# Substitutions at the interface between a nanobody and CheW

An isoleucine on a strand of the target, chemotaxis protein CheW from Spirochaetota, lay where the CDR2 and CDR3 loops of a nanobody met a patch of nonpolar side chains bordered by arginines. All structures and binding effects described here were computed, and only experiments could confirm them.

Target sequence: MDALNKYLFFSVSNDLYCIPIMIVREIIRYEKITPMRDADNYLKGVINLRGKIIPIIDMRLKFGIEAKEYDDRTVFIIVDINGDKEVYNVGIAVDSVSDVIDVNSNQIEKTPEVGFKLKTEYLKGIAKIKNQIAMIIDMNKIVKTEDIIELTN

Starting nanobody: QVQLVESGGGVVQTGDSLMLSCTVSGHSFSEYSFGWFRQTPRKQREFVAAIYDVQGLKIYGNSVKGRFTVSRDNAKNMVYLRMNSLKPEDTAVYFCAVLGKGSFGYEQPEAYDYWGQGTQVTVSS

Predicted starting complex, target first:
């Protein structure tokens, strides 16, 4: 019950984003990625997490932001992605994680159409937390399930 | 094998502060995430707080948010729970525990692999 309105906050290039904690399966430190040759820039490759192959999406590259080399401070957030008939796990590489915060419906506003590097179709809205704004990401709209299936087969 | 031992419990008055400690034995303390739970005799264990190995991410139960602070000291293999503005409703046995890998189920006791014996906190009116 306490988790229903909780969001995991994270940073990419000094901008604040959040996702519902209900879709978060694991948060891990950077691990060496096995690269994939012909994937889109943002699809960095895969990791082997306890025998399971997890594709890694670089959120800087997904947002069209200049790349940053991964280091010990880089975080992978493993999330659930809804496919047609099954749930897939995908990792997102972010610059840092910061907090888990309650976000009530009266703190959520419609996404403005201007001023974003990320397409508004990827957003569920914006969260207003005191004097800060965070972009609420719809992970099902960021990741194409057909790309995930190809990597894990 | 991991062993956890809580300490620092006691009897205090409403409005007081208290700090609980959890000494964790075993290797690779810095790779563990931890939780604090509390239990009264006729209730299930209630989630109090969690602290993750990654970036020290901290999560609090709604009943303690703003009053309690979880922290860790990887050099001393210690986890702490600082409890401020204590209320009679905070009276419980407090447990520390190690969160199992592959789960973000921090509120669920079933997600925790190893538990301490608990320490009693009693807050009088």
């Amino acid at each position: 019950m306490d988790a229903l309105n909780k969001y995991l906050f994270f940073s990419v290039s000094n901008d604040l984003y959040c996702i519902p904690i209900m879709i978060v399966r694991e948060i891990i430190r950077y691990e060496k990625i096995t690269p994939m040759r012909d994937a889109d820039n943002y699809l960095k490759g895969v990791i082997n997490l306890r025998g399971k192959i997890i594709p890694i999406i670089d959120m800087r590259l997904k947002f069209g932001i200049e790349a940053k080399e991964y280091d010990d401070r880089t975080v992978f957030i493993i999330v659930d992605i809804n496919g047609d008939k099954e749930v897939y796990n995908v990792g997102i590489a972010v610059d840092s994680v910061s907090d888990v915060i309650d976000v009530n419906s009266n703190q959520i506003e419609k996404t403005p159409e201007v001023g974003f590097k990320l397409k508004t179709e990827y957003l569920k809205g914006i969260a207003k937390i005191k004097n800060q704004i965070a972009m609420i990401i719809d992970m099902n709209k960021i990741v194409k399930t057909e790309d995930i299936i190809e990597l894990t087969n | 094998q991991v062993q956890l031992v809580e300490s620092g419990g006691g009897v205090v008055q409403t409005g007081d502060s208290l700090m609980l400690s959890c000494t964790v034995s075993g290797h690779s303390f810095s790779e563990y995430s931890f939780g604090w739970f509390r239990q009264t005799p006729r209730k299930q264990r209630e989630f109090v707080a969690a602290i993750y190995d990654v970036q020290g991410l901290k999560i609090y139960g709604n009943s303690v948010k703003g009053r309690f602070t979880v922290s860790r000291d990887n050099a001393k293999n210690m986890v702490y729970l600082r409890m401020n503005s204590l209320k009679p409703e905070d009276t419980a046995v407090y447990f520390c525990a190690v969160l199992g890998k592959g789960s973000f189920g921090y509120e669920q006791p079933e997600a925790y692999d190893y538990w301490g014996q608990g320490t009693q906190v009693t807050v009088s009116s």

Residues were numbered sequentially along each chain, not by an antibody scheme. In the starting model, nanobody Val54 and Phe104 both rested on that isoleucine, CheW Ile27. Each step was made on the running best and compared with it.

## Step 1: Glu31Gln, Gln55Val and Phe104Glu

Together, Glu31Gln, Gln55Val and Phe104Glu gave a poorer predicted binder, and the starting design was retained. Glu31 in CDR1 had only grazed CheW Arg29, whereas Gln55 had hydrogen-bonded to the target's Arg73 backbone and Phe104 had lain against its Ile21, Val24, Arg25 and Ile27. The variant could not be placed reliably. Losing the hydrogen bond or putting a carboxylate on nonpolar surface could each have hurt.

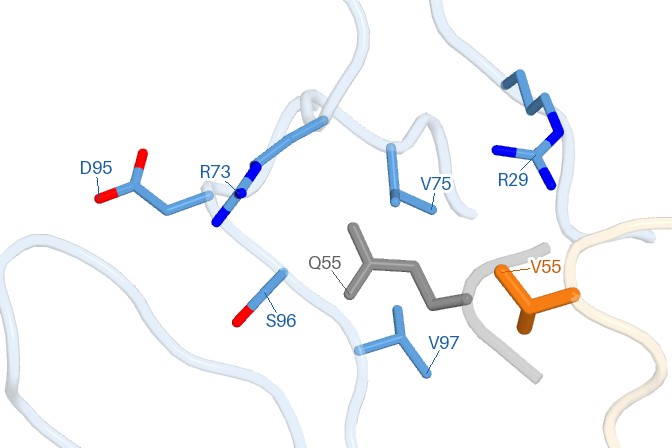
Gln55Val, with the old side chain in gray, the new one in orange, and CheW residues including Arg73, Val75 and Val97 in blue. Each close-up shows one of several predicted models, with close polar atoms joined by dashes; the text counts only contacts that most of the models share.

## Step 2: Val54Asp

Val54Asp in CDR2 was predicted to impair binding and was discarded. The valine had nestled against CheW Ile27, Ile28 and Val75. No dependable pose emerged for the aspartate, which would probably have had to shed water on this nonpolar patch with little in return.

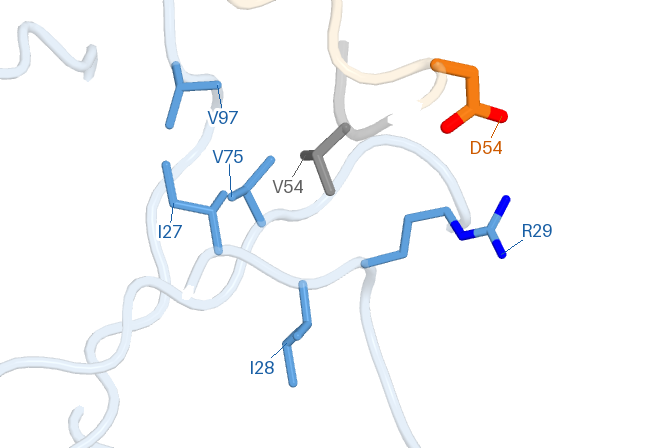
Val54Asp, laid onto the earlier pose, near CheW Ile27, Ile28 and Val75.

## Step 3: Ser103Lys

Ser103Lys in CDR3 was superior by the score and became the running best. Serine and lysine alike only brushed CheW Arg25, and nanobody Lys65 now lay near the similarly charged target Lys6. These contacts did not explain the gain.

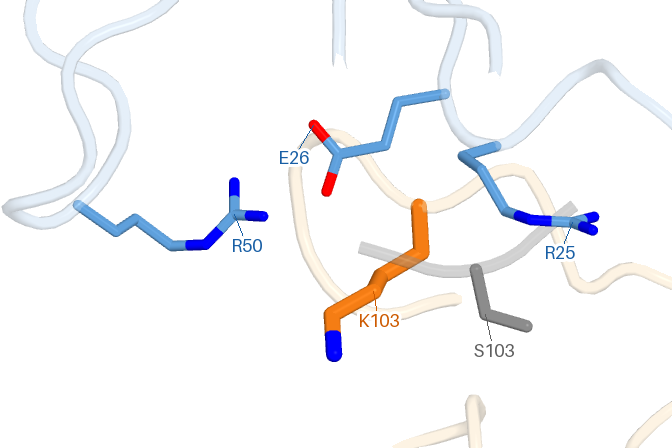
Ser103Lys beside CheW Arg25, Glu26 and Arg50.

## Step 4: Phe104Tyr

With Phe104Tyr, the modelled interaction became much weaker, so phenylalanine stayed. This CDR3 residue had fitted among CheW Ile21, Val24 and Ile27 while its backbone hydrogen-bonded to that of target Arg25. The variant's placement was uncertain, but the added hydroxyl may have lacked room or a polar partner there.

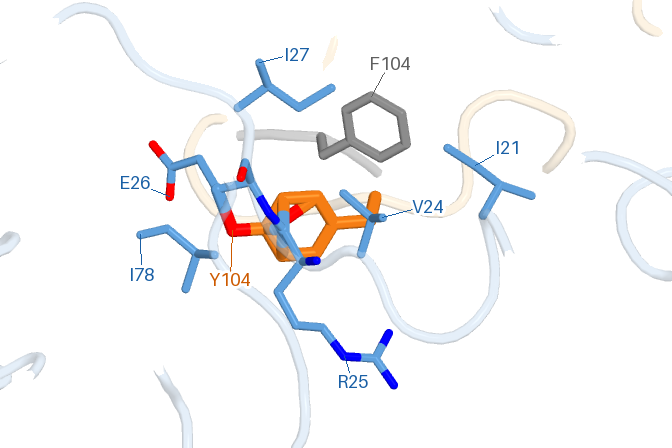
Phe104Tyr among CheW Ile21, Val24, Arg25 and Ile27.

## Step 5: Gln55Asn

Gln55Asn in CDR2 was predicted to boost binding greatly and was carried forward. The shorter side chain gave up contact with CheW Val75 but kept the hydrogen bond to the target's Arg73 backbone and added another to its Val97 backbone. Removing a methylene apparently positioned the amide to bridge these segments. Elsewhere, nanobody Lys65 and Glu107 were no longer close to the like charges of CheW Lys6 and Asp2, respectively, which may also have helped.

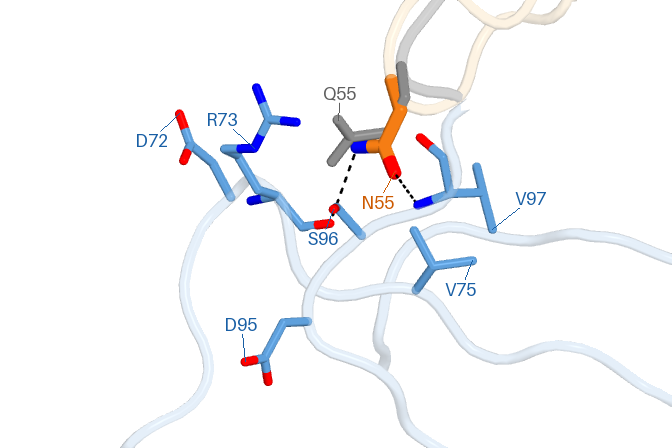
Gln55Asn with CheW Arg73, Val75, Ser96 and Val97.

## Step 6: Leu57Phe, Gly102Asn and Phe104Trp

The combination of Leu57Phe, Gly102Asn and Phe104Trp was far inferior by the score and was dropped. Leu57 had touched CheW Val97 and Asp99, Gly102 had made a backbone hydrogen bond to target Glu26, and Phe104 had occupied the nonpolar patch. Every replacement was larger, suggesting crowding, although no trustworthy pose was obtained and no single substitution could be blamed.

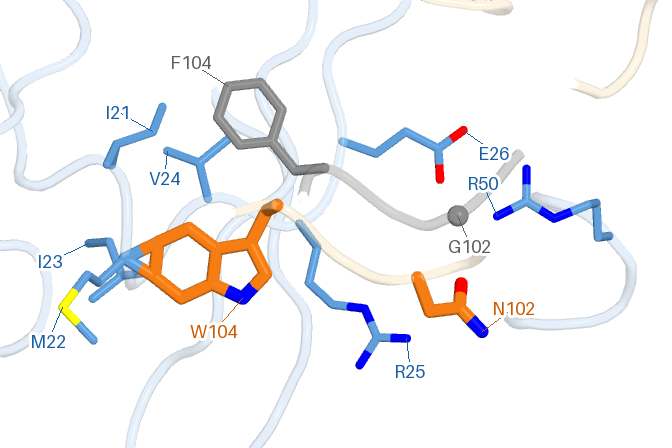
Phe104Trp and Gly102Asn near CheW Ile21, Val24, Arg25 and Glu26.

## Step 7: Glu107Gln

Glu107Gln in CDR3 produced a much poorer predicted binder and was not kept. The glutamate had rested against CheW Met1, and the variant had no well-defined pose. That contact did not explain why removing the charge cost so much.

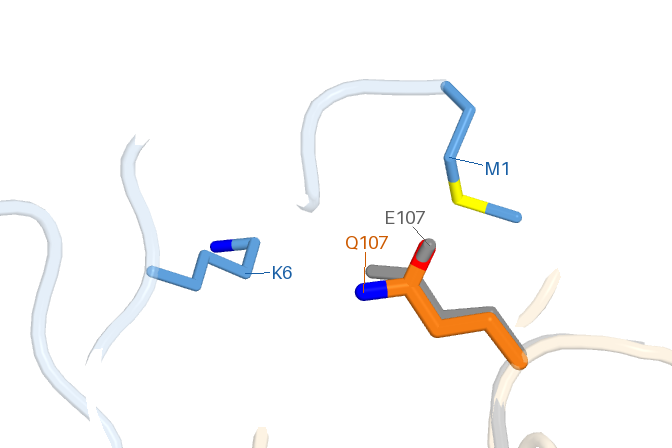
Glu107Gln, laid onto the earlier pose, with CheW Met1 and Lys6.

## Step 8: Asp53Glu, Asn55Val and Lys103Glu

Asp53Glu, Asn55Val and Lys103Glu were jointly predicted to diminish binding sharply, leaving the running best unchanged. Asp53 had made a backbone hydrogen bond to CheW Arg29, and Lys103 had scarcely reached target Arg25. Valine could not reproduce the side-chain hydrogen bonds of Asn55, a plausible cause, but the substitutions were not separated and the complex was not modelled with confidence.

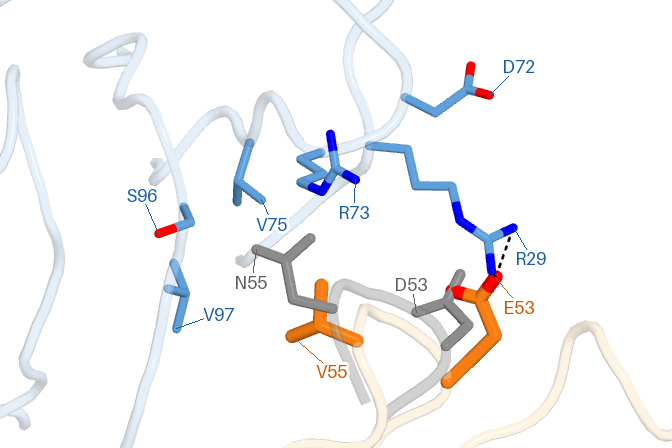
Asn55Val and Asp53Glu near CheW Arg29, Arg73 and Val97.

## Step 9: Gly56Asp, Lys101Asn and Lys103Ser

With Gly56Asp, Lys101Asn and Lys103Ser, the modelled interaction became much stronger, and all three entered the running best, undoing step 3. Position 56 made no lasting target contact before or after, position 101 stayed against CheW Arg50, and Ser103 only skimmed target Arg25 and Glu26.

The clearer changes lay elsewhere. Nanobody Gly102 exchanged its bond to CheW Glu26 for a backbone-to-backbone hydrogen bond with Ile27, nanobody Tyr52 settled against that same isoleucine, and framework Asn62 hydrogen-bonded to target Lys6. Less positive charge near the target's arginines may have let CDR3 seat better. However, lysine at 103 had been favorable on its own, and the gain could not be assigned to any one substitution.

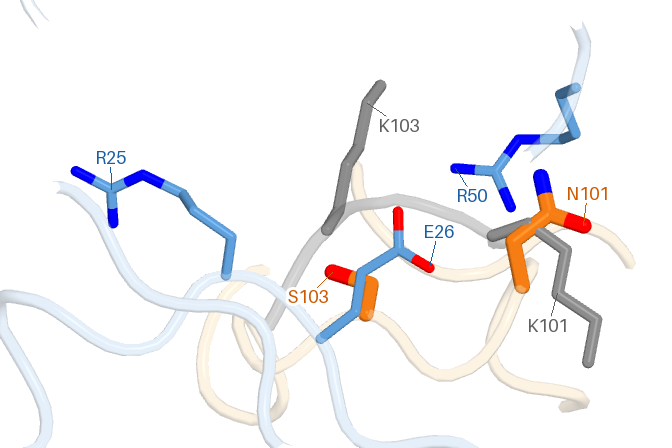
Lys101Asn and Lys103Ser beside CheW Arg25, Glu26 and Arg50.

## Step 10: Val54Phe, Leu57Met and Asn101Trp

Introducing Val54Phe, Leu57Met and Asn101Trp was predicted to impair binding severely, and the set was rejected. Val54 had contacted CheW Ile27, Ile28, Arg29 and Val75, Leu57 had lain along target Val97 to Asp99, and Asn101 had met target Arg50. The variant found no convincing pose, perhaps because the aromatic rings were too bulky for these sites.

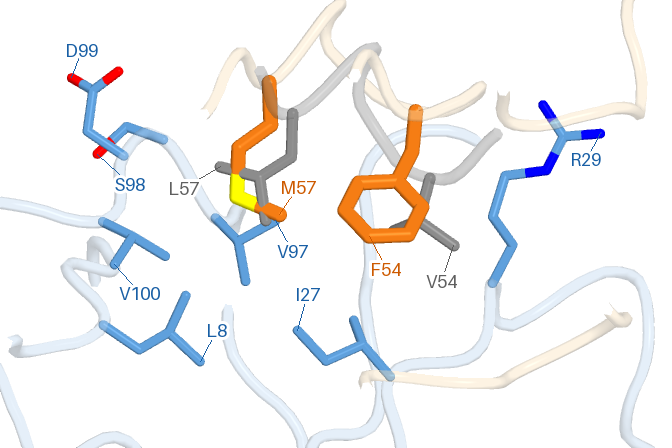
Leu57Met and Val54Phe near CheW Ile27, Arg29, Val97 and Asp99.

## Step 11: Tyr52Trp, Leu57Tyr and Lys58Arg

A far poorer predicted binder resulted from Tyr52Trp, Leu57Tyr and Lys58Arg, and none was retained. Tyr52 had leaned on CheW Ile27, Leu57 had followed the strand bearing target Asp99, and Lys58 had just reached that aspartate. Larger rings might have pushed CDR2 off the strands, though without a reliable pose this remained conjecture.

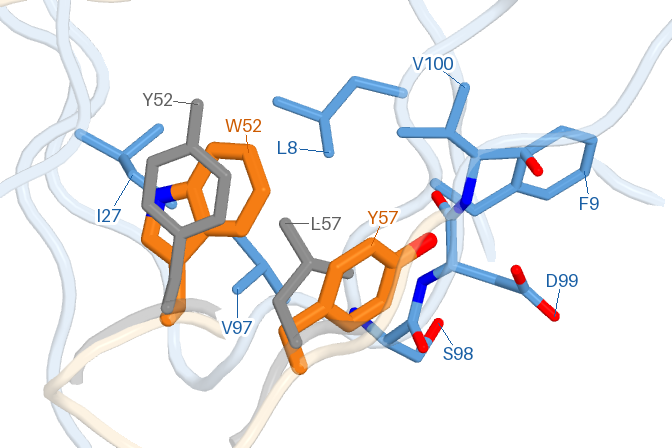
Leu57Tyr and Tyr52Trp, laid onto the earlier pose, near CheW Leu8, Ile27 and Val97 to Val100.

## Step 12: Gly102Ala

Gly102Ala in CDR3 was inferior by the score, so glycine remained. The backbone hydrogen bond with CheW Ile27 disappeared, leaving alanine in only faint contact with target Arg25, Glu26 and Arg50, and nanobody Phe104 lost touch with target Leu8. The loop probably relied on glycine's small size or backbone freedom to approach the strand.

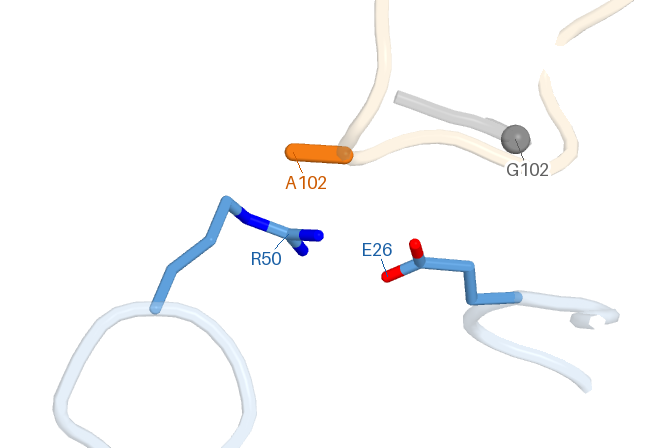
Gly102Ala, with the earlier nanobody laid onto the new pose, beside CheW Glu26 and Arg50.

## Step 13: Ser30Trp, Asn55Phe and Leu57Met

The modelled interaction weakened greatly with Ser30Trp, Asn55Phe and Leu57Met, which were set aside. Ser30 in CDR1 had formed a backbone hydrogen bond to CheW Arg29, while Asn55 and Leu57 had engaged the strand around target Val97. The new pose was unresolved. Loss of the Asn55 amide was a likely contributor, although its effect was not isolated.

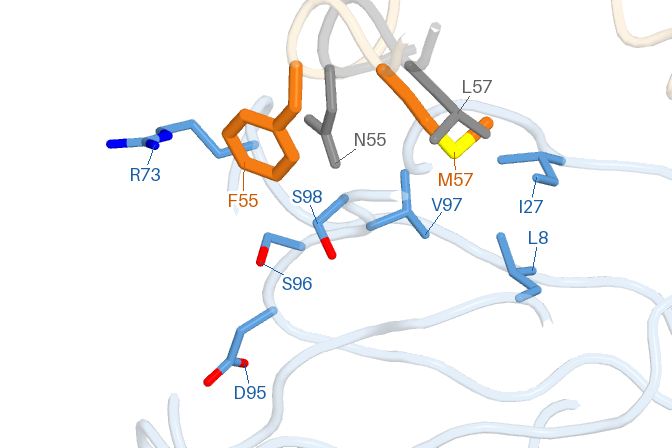
Leu57Met and Asn55Phe near CheW Arg73, Ser96, Val97 and Ser98.

## Step 14: Asp53Tyr

Asp53Tyr in CDR2 was predicted to diminish binding markedly and was not adopted. In the running best, the aspartate had formed a salt bridge with CheW Arg29. Tyrosine instead lay against that arginine and hydrogen-bonded to its backbone. Although nanobody Leu57 gained contact with target Val100, Asn55 lost its bond to target Arg73, Gly102 its bond to target Ile27, and Phe104 its contact with target Leu8. The charge pair may therefore have helped hold both loops in register.

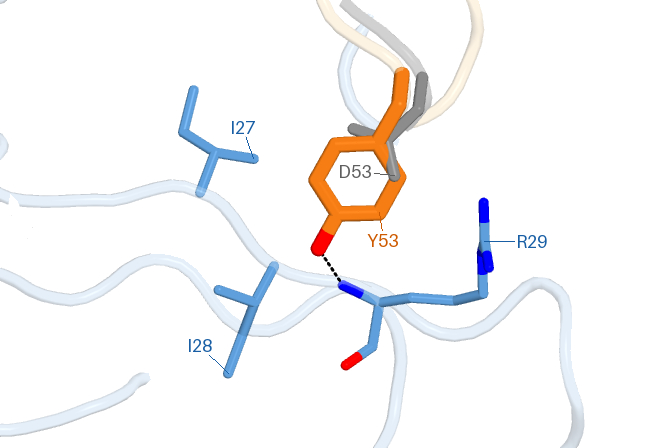
Asp53Tyr beside CheW Ile27, Ile28 and Arg29.

## Step 15: Ile59Tyr

Ile59Tyr in CDR2 was far inferior by the score, and isoleucine was kept. Tyrosine preserved the contact with CheW Val100, added one with its Asp99 and hydrogen-bonded to its Ser98 backbone, while nanobody Glu107 gained a salt bridge with target Lys6. However, nanobody Tyr52 and Val54 both left CheW Ile27, and Val54 also left Ile28. The new polar contacts apparently could not repay the loss of central nonpolar packing.

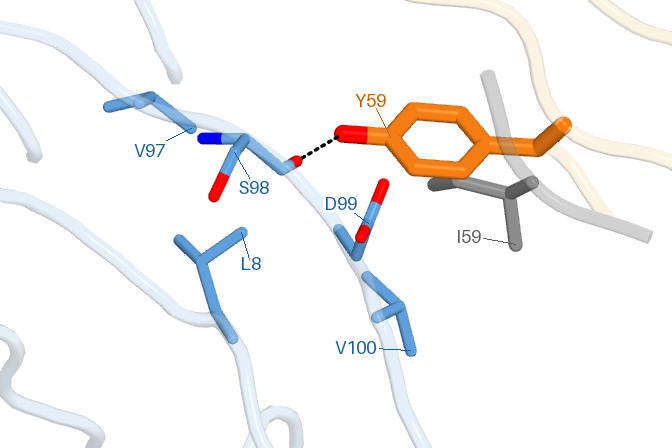
Ile59Tyr with CheW Ser98, Asp99 and Val100.

## The final design and what the predictions favored

The best design overall came from step 9. It differed from the start by Gln55Asn, Gly56Asp and Lys101Asn and was a far better predicted binder, with a confidently modelled interface.

Final nanobody: QVQLVESGGGVVQTGDSLMLSCTVSGHSFSEYSFGWFRQTPRKQREFVAAIYDVNDLKIYGNSVKGRFTVSRDNAKNMVYLRMNSLKPEDTAVYFCAVLGNGSFGYEQPEAYDYWGQGTQVTVSS

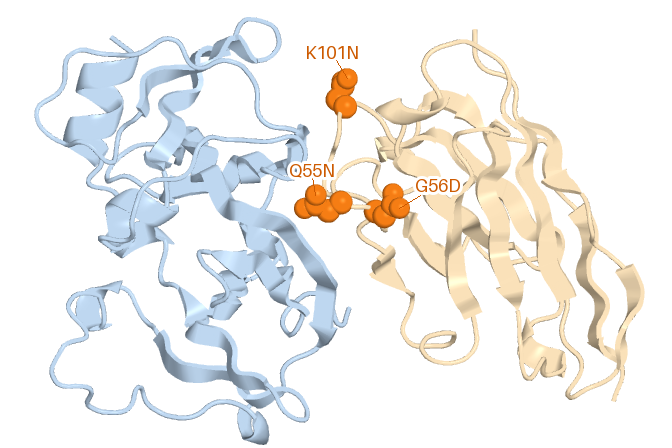
The final complex, with CheW in pale blue, the nanobody in pale orange, and side chains that differ from the start as orange spheres.

The predictions favored close nonpolar packing around CheW Ile27, supplied by nanobody Tyr52, a compact valine at 54 and phenylalanine at 104, with aliphatic Leu57 and Ile59 along target Val97 to Val100. Around this core they favored small residues making well-placed polar contacts: aspartate at 53 paired with target Arg29, asparagine at 55 bridging the target's Arg73 and Val97 backbones, and glycine at 102 bonded to its Ile27 backbone. Glutamate was preferred to glutamine at 107 for unclear reasons, while Asp56 and Asn101 were supported only as part of a group. The changes to avoid, by these predictions, were charge or a hydroxyl on the nonpolar patch at 54 or 104, a side chain at 102, and new aromatic bulk in CDR2, even where it added hydrogen bonds.